Q: What chemical problem does this site pose?

A: The target is a TPR repeat-containing protein from Methanomicrobiales. Its largely helical site mixes nonpolar and aromatic side chains with amides and charges. A binder has to cover the greasy parts without burying polar groups that lack partners.

Q: The target sequence is: MGRSRKKSDDWLNEAVTLLENGDYSGALSILNKSLELNPMSADAWNNKGFVLDELGRSEEALQCYDQVLKLRPDDAGAWNSRGLALCALDRFEEALQCYDQVLELRPDDADAWNNMGAVLDELDRFEEALQCYDRVLKLDPDDMAAWHNKSVTLDKLGRSEEAARCYSRALELCAAGKLDYRQG

The starting binder is a nanobody, numbered sequentially rather than by an antibody scheme: EVQLVESGGGLVQPGGSLRLSCAASGSTSYGSIQAWYRQAPGKGRELVAGILGDDRTVYADSVKGRFTISRDNAKNTLYLQMNSLRPEDTAVYYCAFTKLNPFTPRAEVYWGQGTLVTVSS

Folding the sequences together gives this model.
């Protein structure tokens, strides 16, 4: 068991290197080997979930995150990842519950506030979504995504002048080069 | 990957007009925010005009009534019509396309190489 755990850890480290290089298929193969030897590795389950999400296999990713949370119920990152996988599957009410858990563990997690706002917007709960985005902006007034998301929600509420000001703020932040948002 | 190529810059006399184009190639995803920025010598980059997903527009105060932003989504091209040009409009003009996903932690901003507009003094 100790030798299997050590070999499993070596494969986990190799998988992380492959992830950093963008070799998701290679990473997935190695993570499966790691988990075969040590199915109690929350880190291996989490990395597998991430790889599956990147490959567009969100239902399988959700299963991986469930394993992470079974092993580490207070893992705010895993709750957040589970929420994102549920959003990709259009399971927004369940995603909202995940972000509630993130915020219970980390009340100042700007990403979780933003994601909760986006879920609430999908559920047509626009005033609640604005409250979430305002919390993000209190934590980071330069968050371009939060300004943009707030503007979209304000438009849906018919508050067009406020929406335009939020759009302008997002565009000004882009011009200043303070935040270079990239999504691979 | 998205590539943005600006064109239409040049030397013009005060009161003249230019039309800038920004052609997007590569990925067909060109984002929720499309905008023109400019950078004059010795200054920071500033917003000139932006166009939203519902085609509403925003303009810097210094260009309102003189510049018009527009786009042709079928051609993946963003335009800036610049009328009544002034020497203070002299700058390198950049287009930017922002891909924004409300559920992910990062937006992707793609910038063009820039096109120089010189308005003689």
């Amino acid at each position: 068991m100790g030798r299997s755990r050590k070999k499993s850890d070596d494969w986990l480290n190799e998988a992380v290197t492959l992830l950093e290089n963008g070799d998701y298929s290679g990473a997935l193969s190695i993570l499966n080997k790691s988990l075969e030897l040590n199915p109690m590795s929350a880190d291996a389950w989490n990395n597998k979930g991430f790889v599956l999400d990147e490959l567009g296999r969100s239902e399988e990713a959700l299963q991986c995150y469930d394993q992470v949370l079974k092993l580490r119920p207070d893992d705010a990152g895993a709750w957040n990842s589970r929420g994102l996988a549920l959003c990709a599957l259009d399971r927004f009410e369940e995603a909202l519950q995940c972000y509630d858990q993130v915020l219970e563990l980390r009340p100042d997690d700007a990403d979780a506030w933003n994601n909760m706002g986006a879920v609430l917007d999908e559920l047509d709960r626009f005033e609640e979504a604005l409250q979430c985005y305002d919390r993000v902006l209190k934590l980071d007034p330069d968050d371009m995504a939060a300004w943009h998301n707030k503007s979209v929600t304000l438009d849906k509420l018919g508050r067009s002048e406020e929406a335009a000001r939020c759009y302008s703020r997002a565009l000004e932040l882009c011009a200043a080069g303070k935040l270079d948002y990239r999504q691979g | 990957e998205v590539q943005l190529v600006e064109s239409g810059g040049g030397l013009v006399q005060p009161g003249g007009s230019l039309r800038l184009s920004c052609a997007a190639s590569g990925s067909t995803s060109y984002g929720s925010i499309q905008a023109w920025y400019r950078q004059a010598p010795g200054k920071g980059r500033e917003l000139v005009a932006g166009i939203l997903g519902d085609d509403r527009t925003v303009y810097a105060d210094s260009v309102k009534g003189r510049f018009t932003i527009s786009r042709d989504n079928a051609k993946n091209t963003l335009y800036l019509q610049m009328n009544s040009l002034r020497p203070e409009d002299t700058a390198v003009y950049y287009c930017a396309f922002t891909k924004l996903n409300p559920f992910t932690p990062r937006a992707e901003v793609y910038w063009g190489q820039g096109t120089l507009v010189t308005v003689s003094s």

What kind of evidence is there?

A: Every structure and binding outcome here is computed, not measured. Each mutant is made from the incumbent, the best design so far, and compared with it.

Q: Is D55T bad news for binding?

A: No, the prediction is neutral. This CDR2 position has no lasting target contact with either side chain. Nearby, binder L52 and R56 pick up contacts with target Y167, and binder D54 no longer sits near the like charge of target D155, but these shifts bring no clear benefit. The starting design stays.

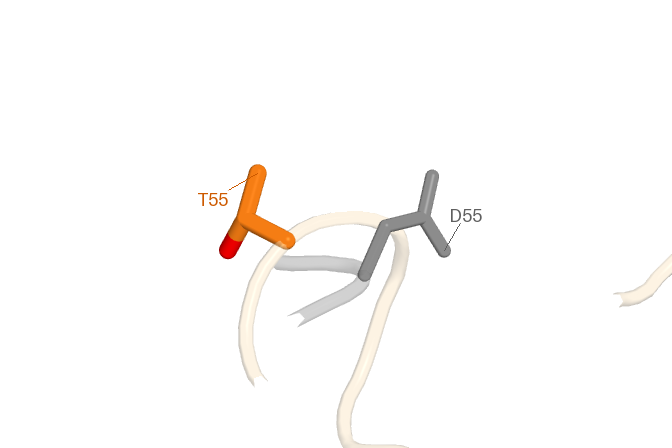
D55T, with the old side chain gray and the new one orange; target residues, blue in close-ups, are too distant to appear here. Each close-up shows one of several predicted models, with close polar atoms joined by dashes; a bond that most other predictions lack is treated as absent in the text.

Q: After A107T, how well does the nanobody bind?

A: Probably about as well as before, by prediction, so the substitution is not kept. In CDR3, alanine rests against target Y181, while threonine only grazes target M144 and A145. The Y181 contact seems dispensable.

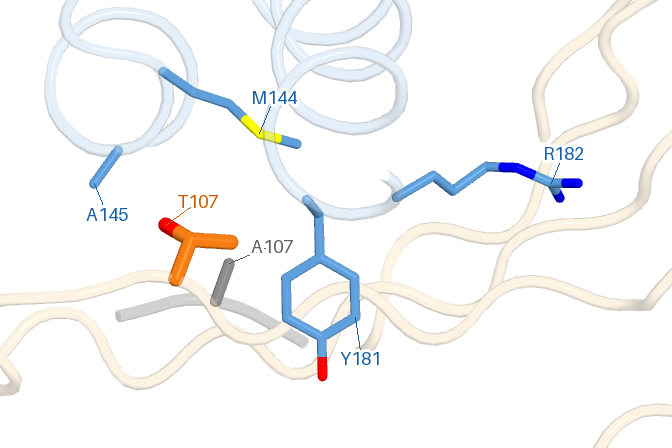
A107T with target M144, A145, Y181 and R182.

Q: Do I33N, N101P and E108T leave binding intact?

A: No, they impair predicted binding. In the incumbent, I33 of CDR1 lies against target H148 and L171, binder E108 meets target R182, and binder N101 has no stable partner. The mutant cannot be placed reliably. A polar amide may suit the isoleucine's niche poorly, but the other substitutions could also be responsible.

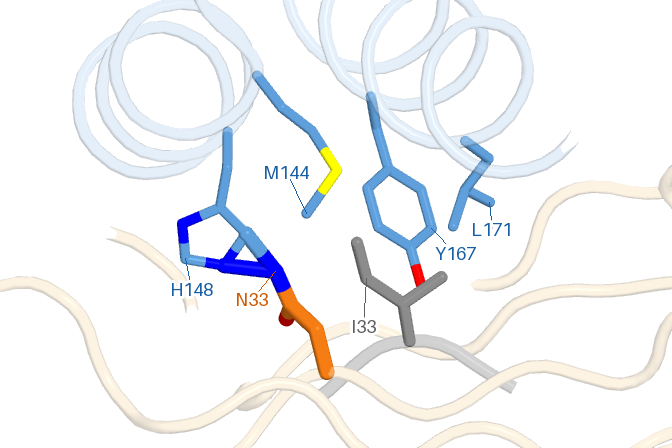
I33N with target M144, H148, Y167 and L171.

Q: Would the nanobody bind better or worse after A35Q?

A: Worse, according to the prediction. Binder A35 just reaches target L171. The mutant's binding geometry is uncertain, but a longer, polar glutamine plausibly fits badly beside that leucine.

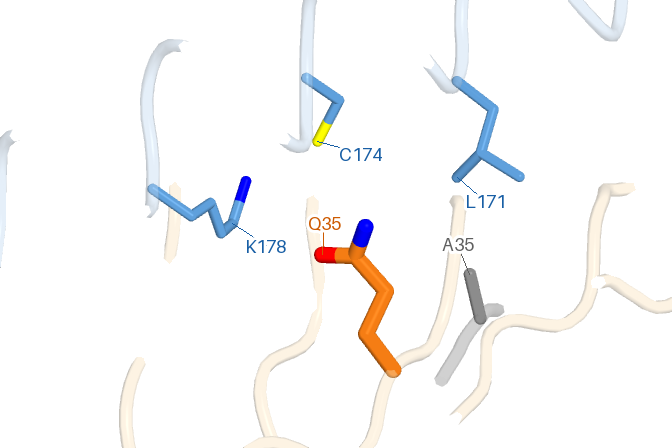
A35Q with target L171, C174 and K178.

Q: True or false: the mutant with T98K, L100I and N101L would outperform the incumbent.

A: False, it is expected to underperform. Before the change, binder T98 contacts target M144, binder L100 contacts target H148, and binder N101 holds nothing steadily. No dependable arrangement emerges afterward, so the added charge and the altered shapes in CDR3 all remain suspects.

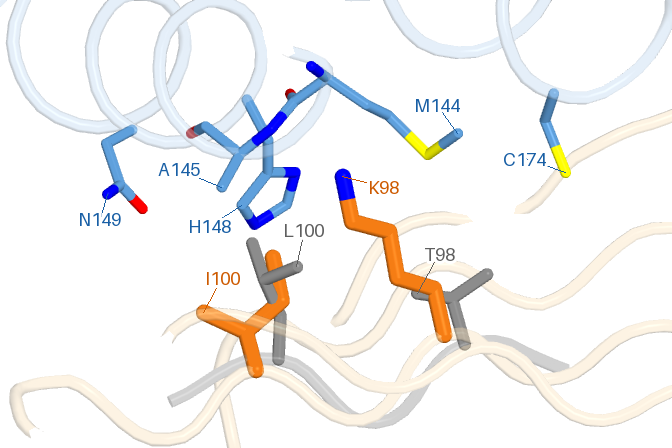
T98K and L100I with target M144, A145, H148, N149 and C174.

Q: Are I33T, G50A and E108T bad news?

A: Yes, predicted binding suffers. They replace the isoleucine against target H148 and L171, the glycine skimming target L171, and the glutamate against target R182. The new contacts are unresolved. Both mutants that make binder position 33 polar also carry E108T, so neither isolates the cause.

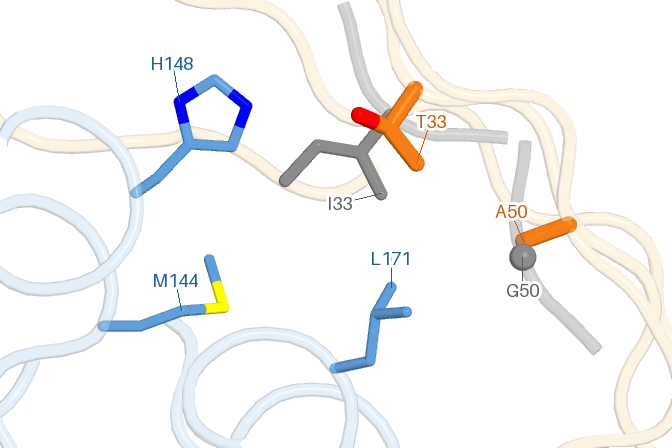
I33T and G50A with target M144, H148 and L171.

Q: How well does it bind after F103W and Y110D?

A: About as well as before, the prediction suggests, and the incumbent stays. Binder F103 sits on a nonpolar patch of target C87, A118 and V119, while binder Y110 brushes target R182. Tryptophan might cover the same patch, but the mutant's placement is too uncertain to say.

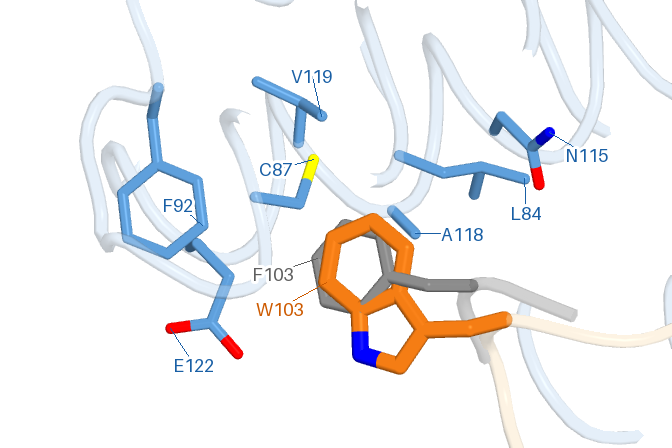
F103W with target residues including C87, F92, A118 and V119.

Q: Does binding survive V58I, L100R and R106L intact?

A: No, it is predicted to weaken. Binder V58 lightly touches target S168 and L171, binder L100 leans on target H148, and binder R106 has no regular partner. Arginine at 100 may bring charge where a nonpolar group fits better, though with three substitutions and no trustworthy structure, that is conjecture.

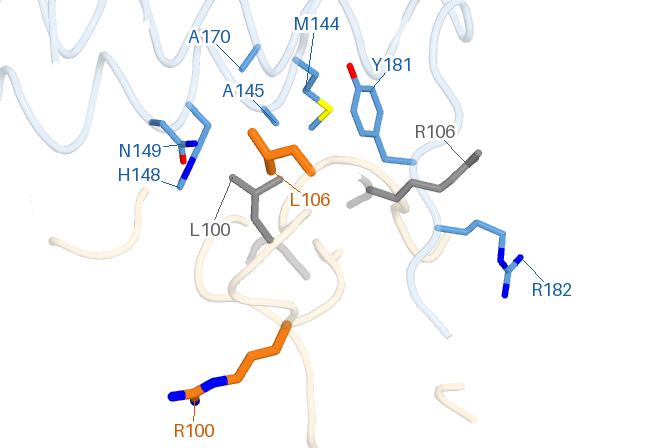
R106L and L100R, laid onto the earlier design's pose, with target residues including M144, H148, Y181 and R182.

Q: Better or worse after G50D?

A: Worse, apparently, in the model. Binder G50 makes glancing contact with target L171, and the mutant finds no convincing placement. A carboxylate there would probably need more room and lose water without gaining a polar partner.

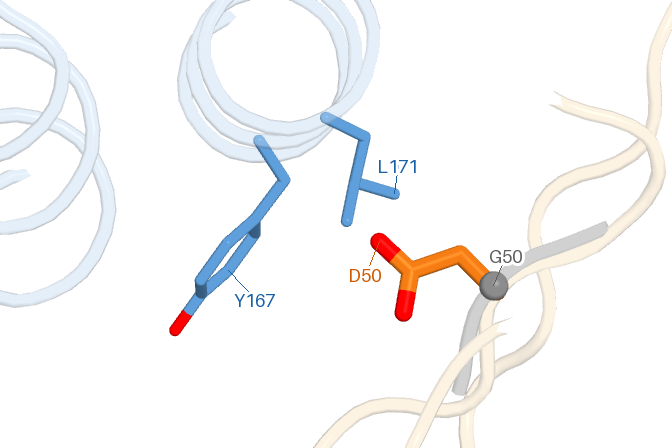
G50D, laid onto the earlier design's pose, with target Y167 and L171.

Q: True or false: L100T with F103Y would beat the incumbent.

A: False, its computed binding falls short. Both substitutions add a hydroxyl to nonpolar contacts, one facing target H148 and the other target C87, A118 and V119. Burying either hydroxyl could be costly, but the new contacts cannot be assigned with confidence.

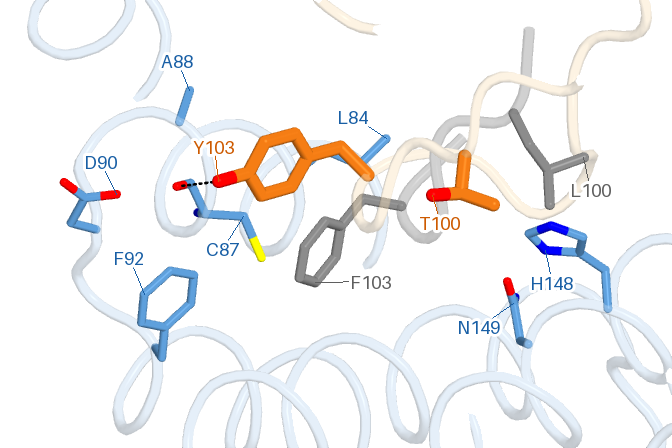
F103Y and L100T with target residues including C87, F92, H148 and N149.

Q: Frankly, are R56L and L100V bad news?

A: No, good news: predicted binding rises greatly, and this mutant becomes the incumbent. Binder R56 forms a salt bridge with target D155 and a hydrogen bond to the target S160 backbone. Leucine trades these for packing against target A163 and A164. At binder position 100, the shorter valine loses steady contact with target H148.

Elsewhere, binder S32 hydrogen-bonds to target H148, binder L52 and V58 settle against target V152 and A164 respectively, and binder D54 escapes the like charge of target D155. Covering small nonpolar residues may be worth more than a salt bridge that competes with water, although neither substitution appears alone.

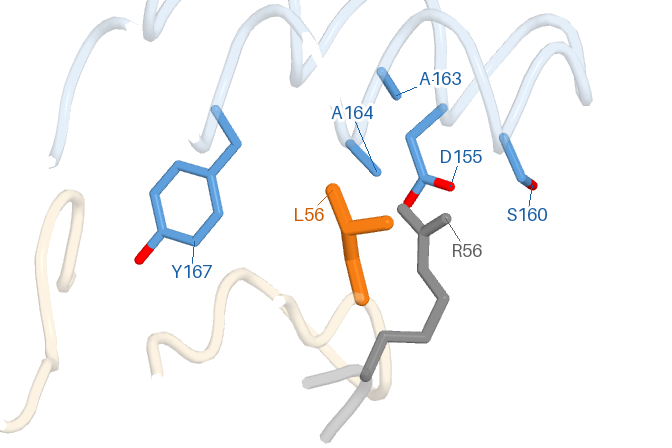
R56L with target D155, S160, A163, A164 and Y167.

Q: After Q34T, how well does it bind?

A: Probably better than before, by prediction, so Q34T carries forward. Binder Q34 makes a backbone hydrogen bond to target Y167, whereas threonine only brushes target Y167 and L171. The bond from binder S32 to target H148 also disappears. These contacts do not explain the gain.

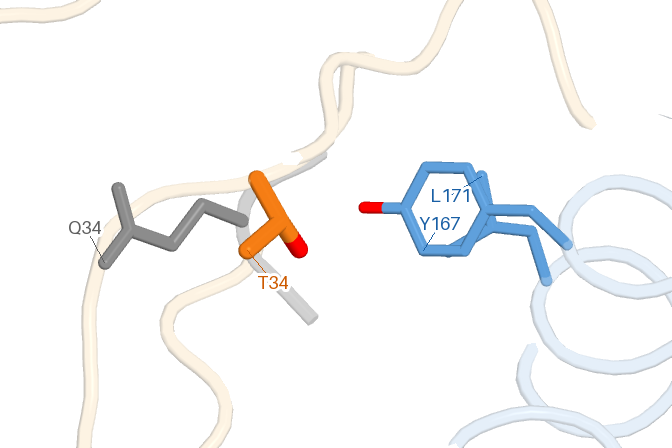
Q34T with target Y167 and L171.

Q: Do D55T, T98I and P102K leave binding intact?

A: Yes, and they are predicted to improve it, so all three join the incumbent. Lysine keeps the backbone hydrogen bond that binder P102 makes to target N114. It adds packing against target A118 and D121 and salt bridges to target D121 and E122, though it also approaches the like charge of target K156.

Binder position 98, by now only skimming target M144, gains contact with target C174, while binder position 55 still has no partner. Binder F103 adds a backbone hydrogen bond to target N115, and binder P105 meets target N114. Charge pairing and extra nonpolar contact are both plausible contributors.

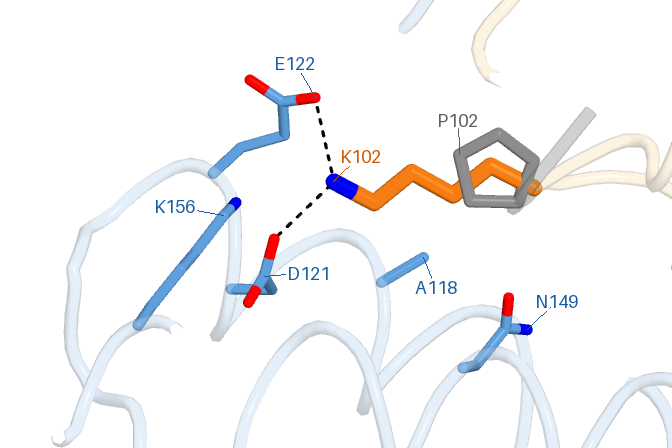
P102K with target A118, D121, E122, N149 and K156.

Q: Would it bind better or worse after I33W, V58F and I98V?

A: Far worse, the model indicates. Binder I33 now rests on target H148 and Y167, and tryptophan also reaches target M144, A170, L171 and C174. Binder position 58 shifts from target A164 and Y167 to Y167 and S168, while valine at 98 scarcely reaches target M144 and C174.

Binder T34 gains a backbone hydrogen bond to target Y167, but binder L52 loses target V152, and binder V100 loses a contact it has acquired with target M144. The large rings may wedge the surfaces apart, and the smaller valine may add to the loss.

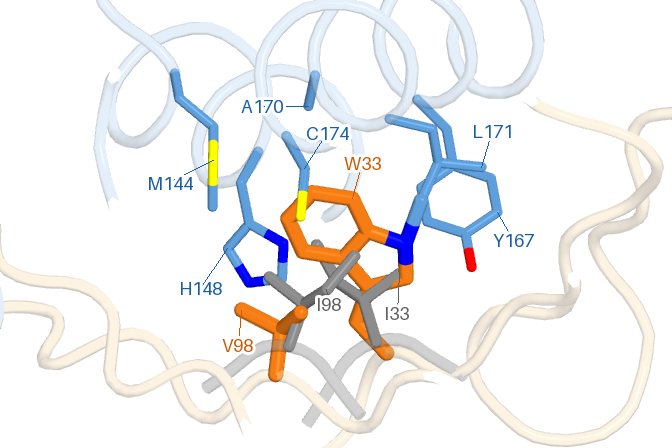
I33W and I98V with target M144, H148, Y167, A170, L171 and C174.

Q: True or false: K99D with P105G would outperform the incumbent.

A: False, the two are predicted to tie, so the incumbent stays. Binder position 99 has no steady partner with either charge. Glycine at 105 loosens proline's contact with target N114 and grazes target A145. Binder K102 stops packing against target D121, and binder F103 loses target N115 and V119, all without evident cost.

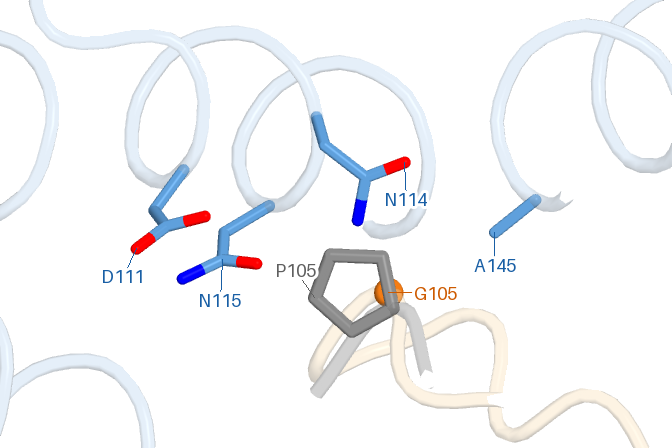
P105G with target D111, N114, N115 and A145.

Q: Are F103M and V109L bad news?

A: No, the computed news is neutral, and neither is kept. Methionine preserves phenylalanine's contacts with target C87, A118 and V119 and its backbone bond to target N115, losing target E122. That suggests the patch does not require a ring. Binder position 109 exchanges packing against target C174 for backbone hydrogen bonds with target R182 and G184, and binder W111 also leaves that cysteine.

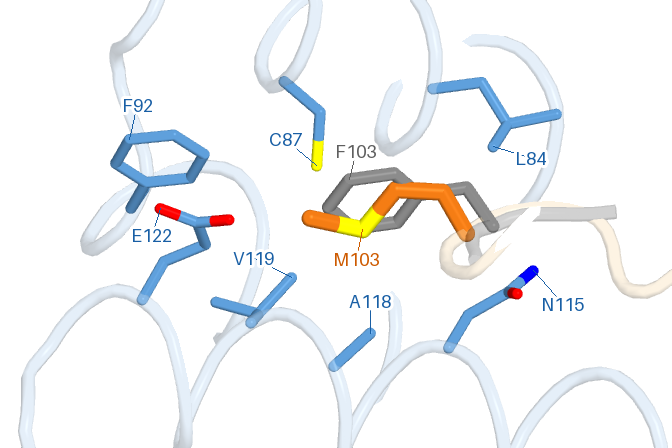
F103M with target residues including C87, N115, A118, V119 and E122.

Q: After V58A and F103G, how well does it bind?

A: Much less well than before, according to the prediction. Alanine meets target S168 in place of valine's partners, target A164 and Y167. Glycine gives up target C87, N115, A118, V119 and E122, making only a backbone hydrogen bond to target Y99. Binder Y37 also loses its packing against target L171, and binder V100 leaves target M144 and A145. Stripping nonpolar bulk from two separate patches probably loosens the whole interface, though each substitution's share is unknown.

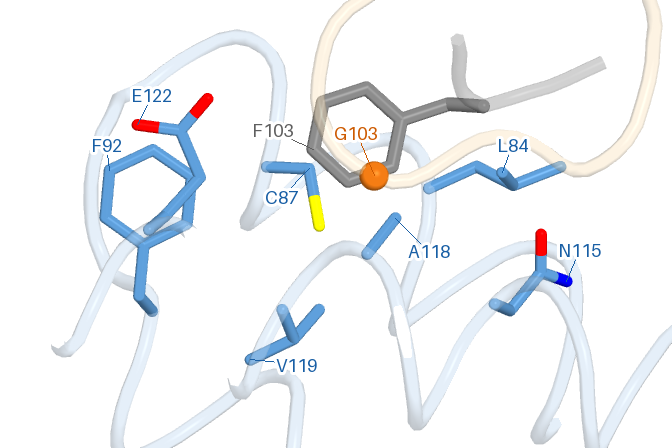
F103G with target residues including C87, N115, A118, V119 and E122.

Q: Which design is best overall?

A: The one carrying Q34T, D55T, R56L, T98I, L100V and P102K. It is predicted to bind far better than the start, with moderate confidence in the modelled interface. Its sequence is: EVQLVESGGGLVQPGGSLRLSCAASGSTSYGSITAWYRQAPGKGRELVAGILGDTLTVYADSVKGRFTISRDNAKNTLYLQMNSLRPEDTAVYYCAFIKVNKFTPRAEVYWGQGTLVTVSS

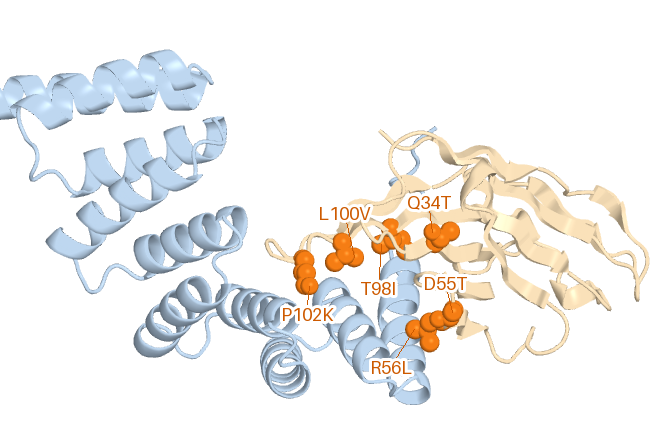
The whole final complex, with the target pale blue, the binder pale orange and side chains that differ from the start as orange spheres.

Q: So what does this target want from a binder?

A: The predictions favor mostly medium-sized nonpolar side chains along the target helix running from A163 to A175. Binder I33, L52, L56 and V58 surround target Y167, binder A35, Y37 and L47 cover target L171, and binder I98, V109 and W111 meet target C174. Binder V100 covers target M144, A145 and H148.

Further along CDR3, they favor a sizable hydrophobic residue at binder position 103, phenylalanine or apparently methionine, over target C87, A118 and V119. Beside it, lysine at 102 complements target D121 and E122, while the loop's backbone bonds to target N114 and N115. Threonine is preferred to glutamine at binder position 34, for unclear reasons.

The clearest things to avoid are glutamine at binder position 35 and aspartate at 50, both larger polar groups beside target L171. Less directly, mutants with several substitutions argue against polar residues at binder positions 33 and 100, against large rings at 33 and 58, and against shrinking 58 and 103 together.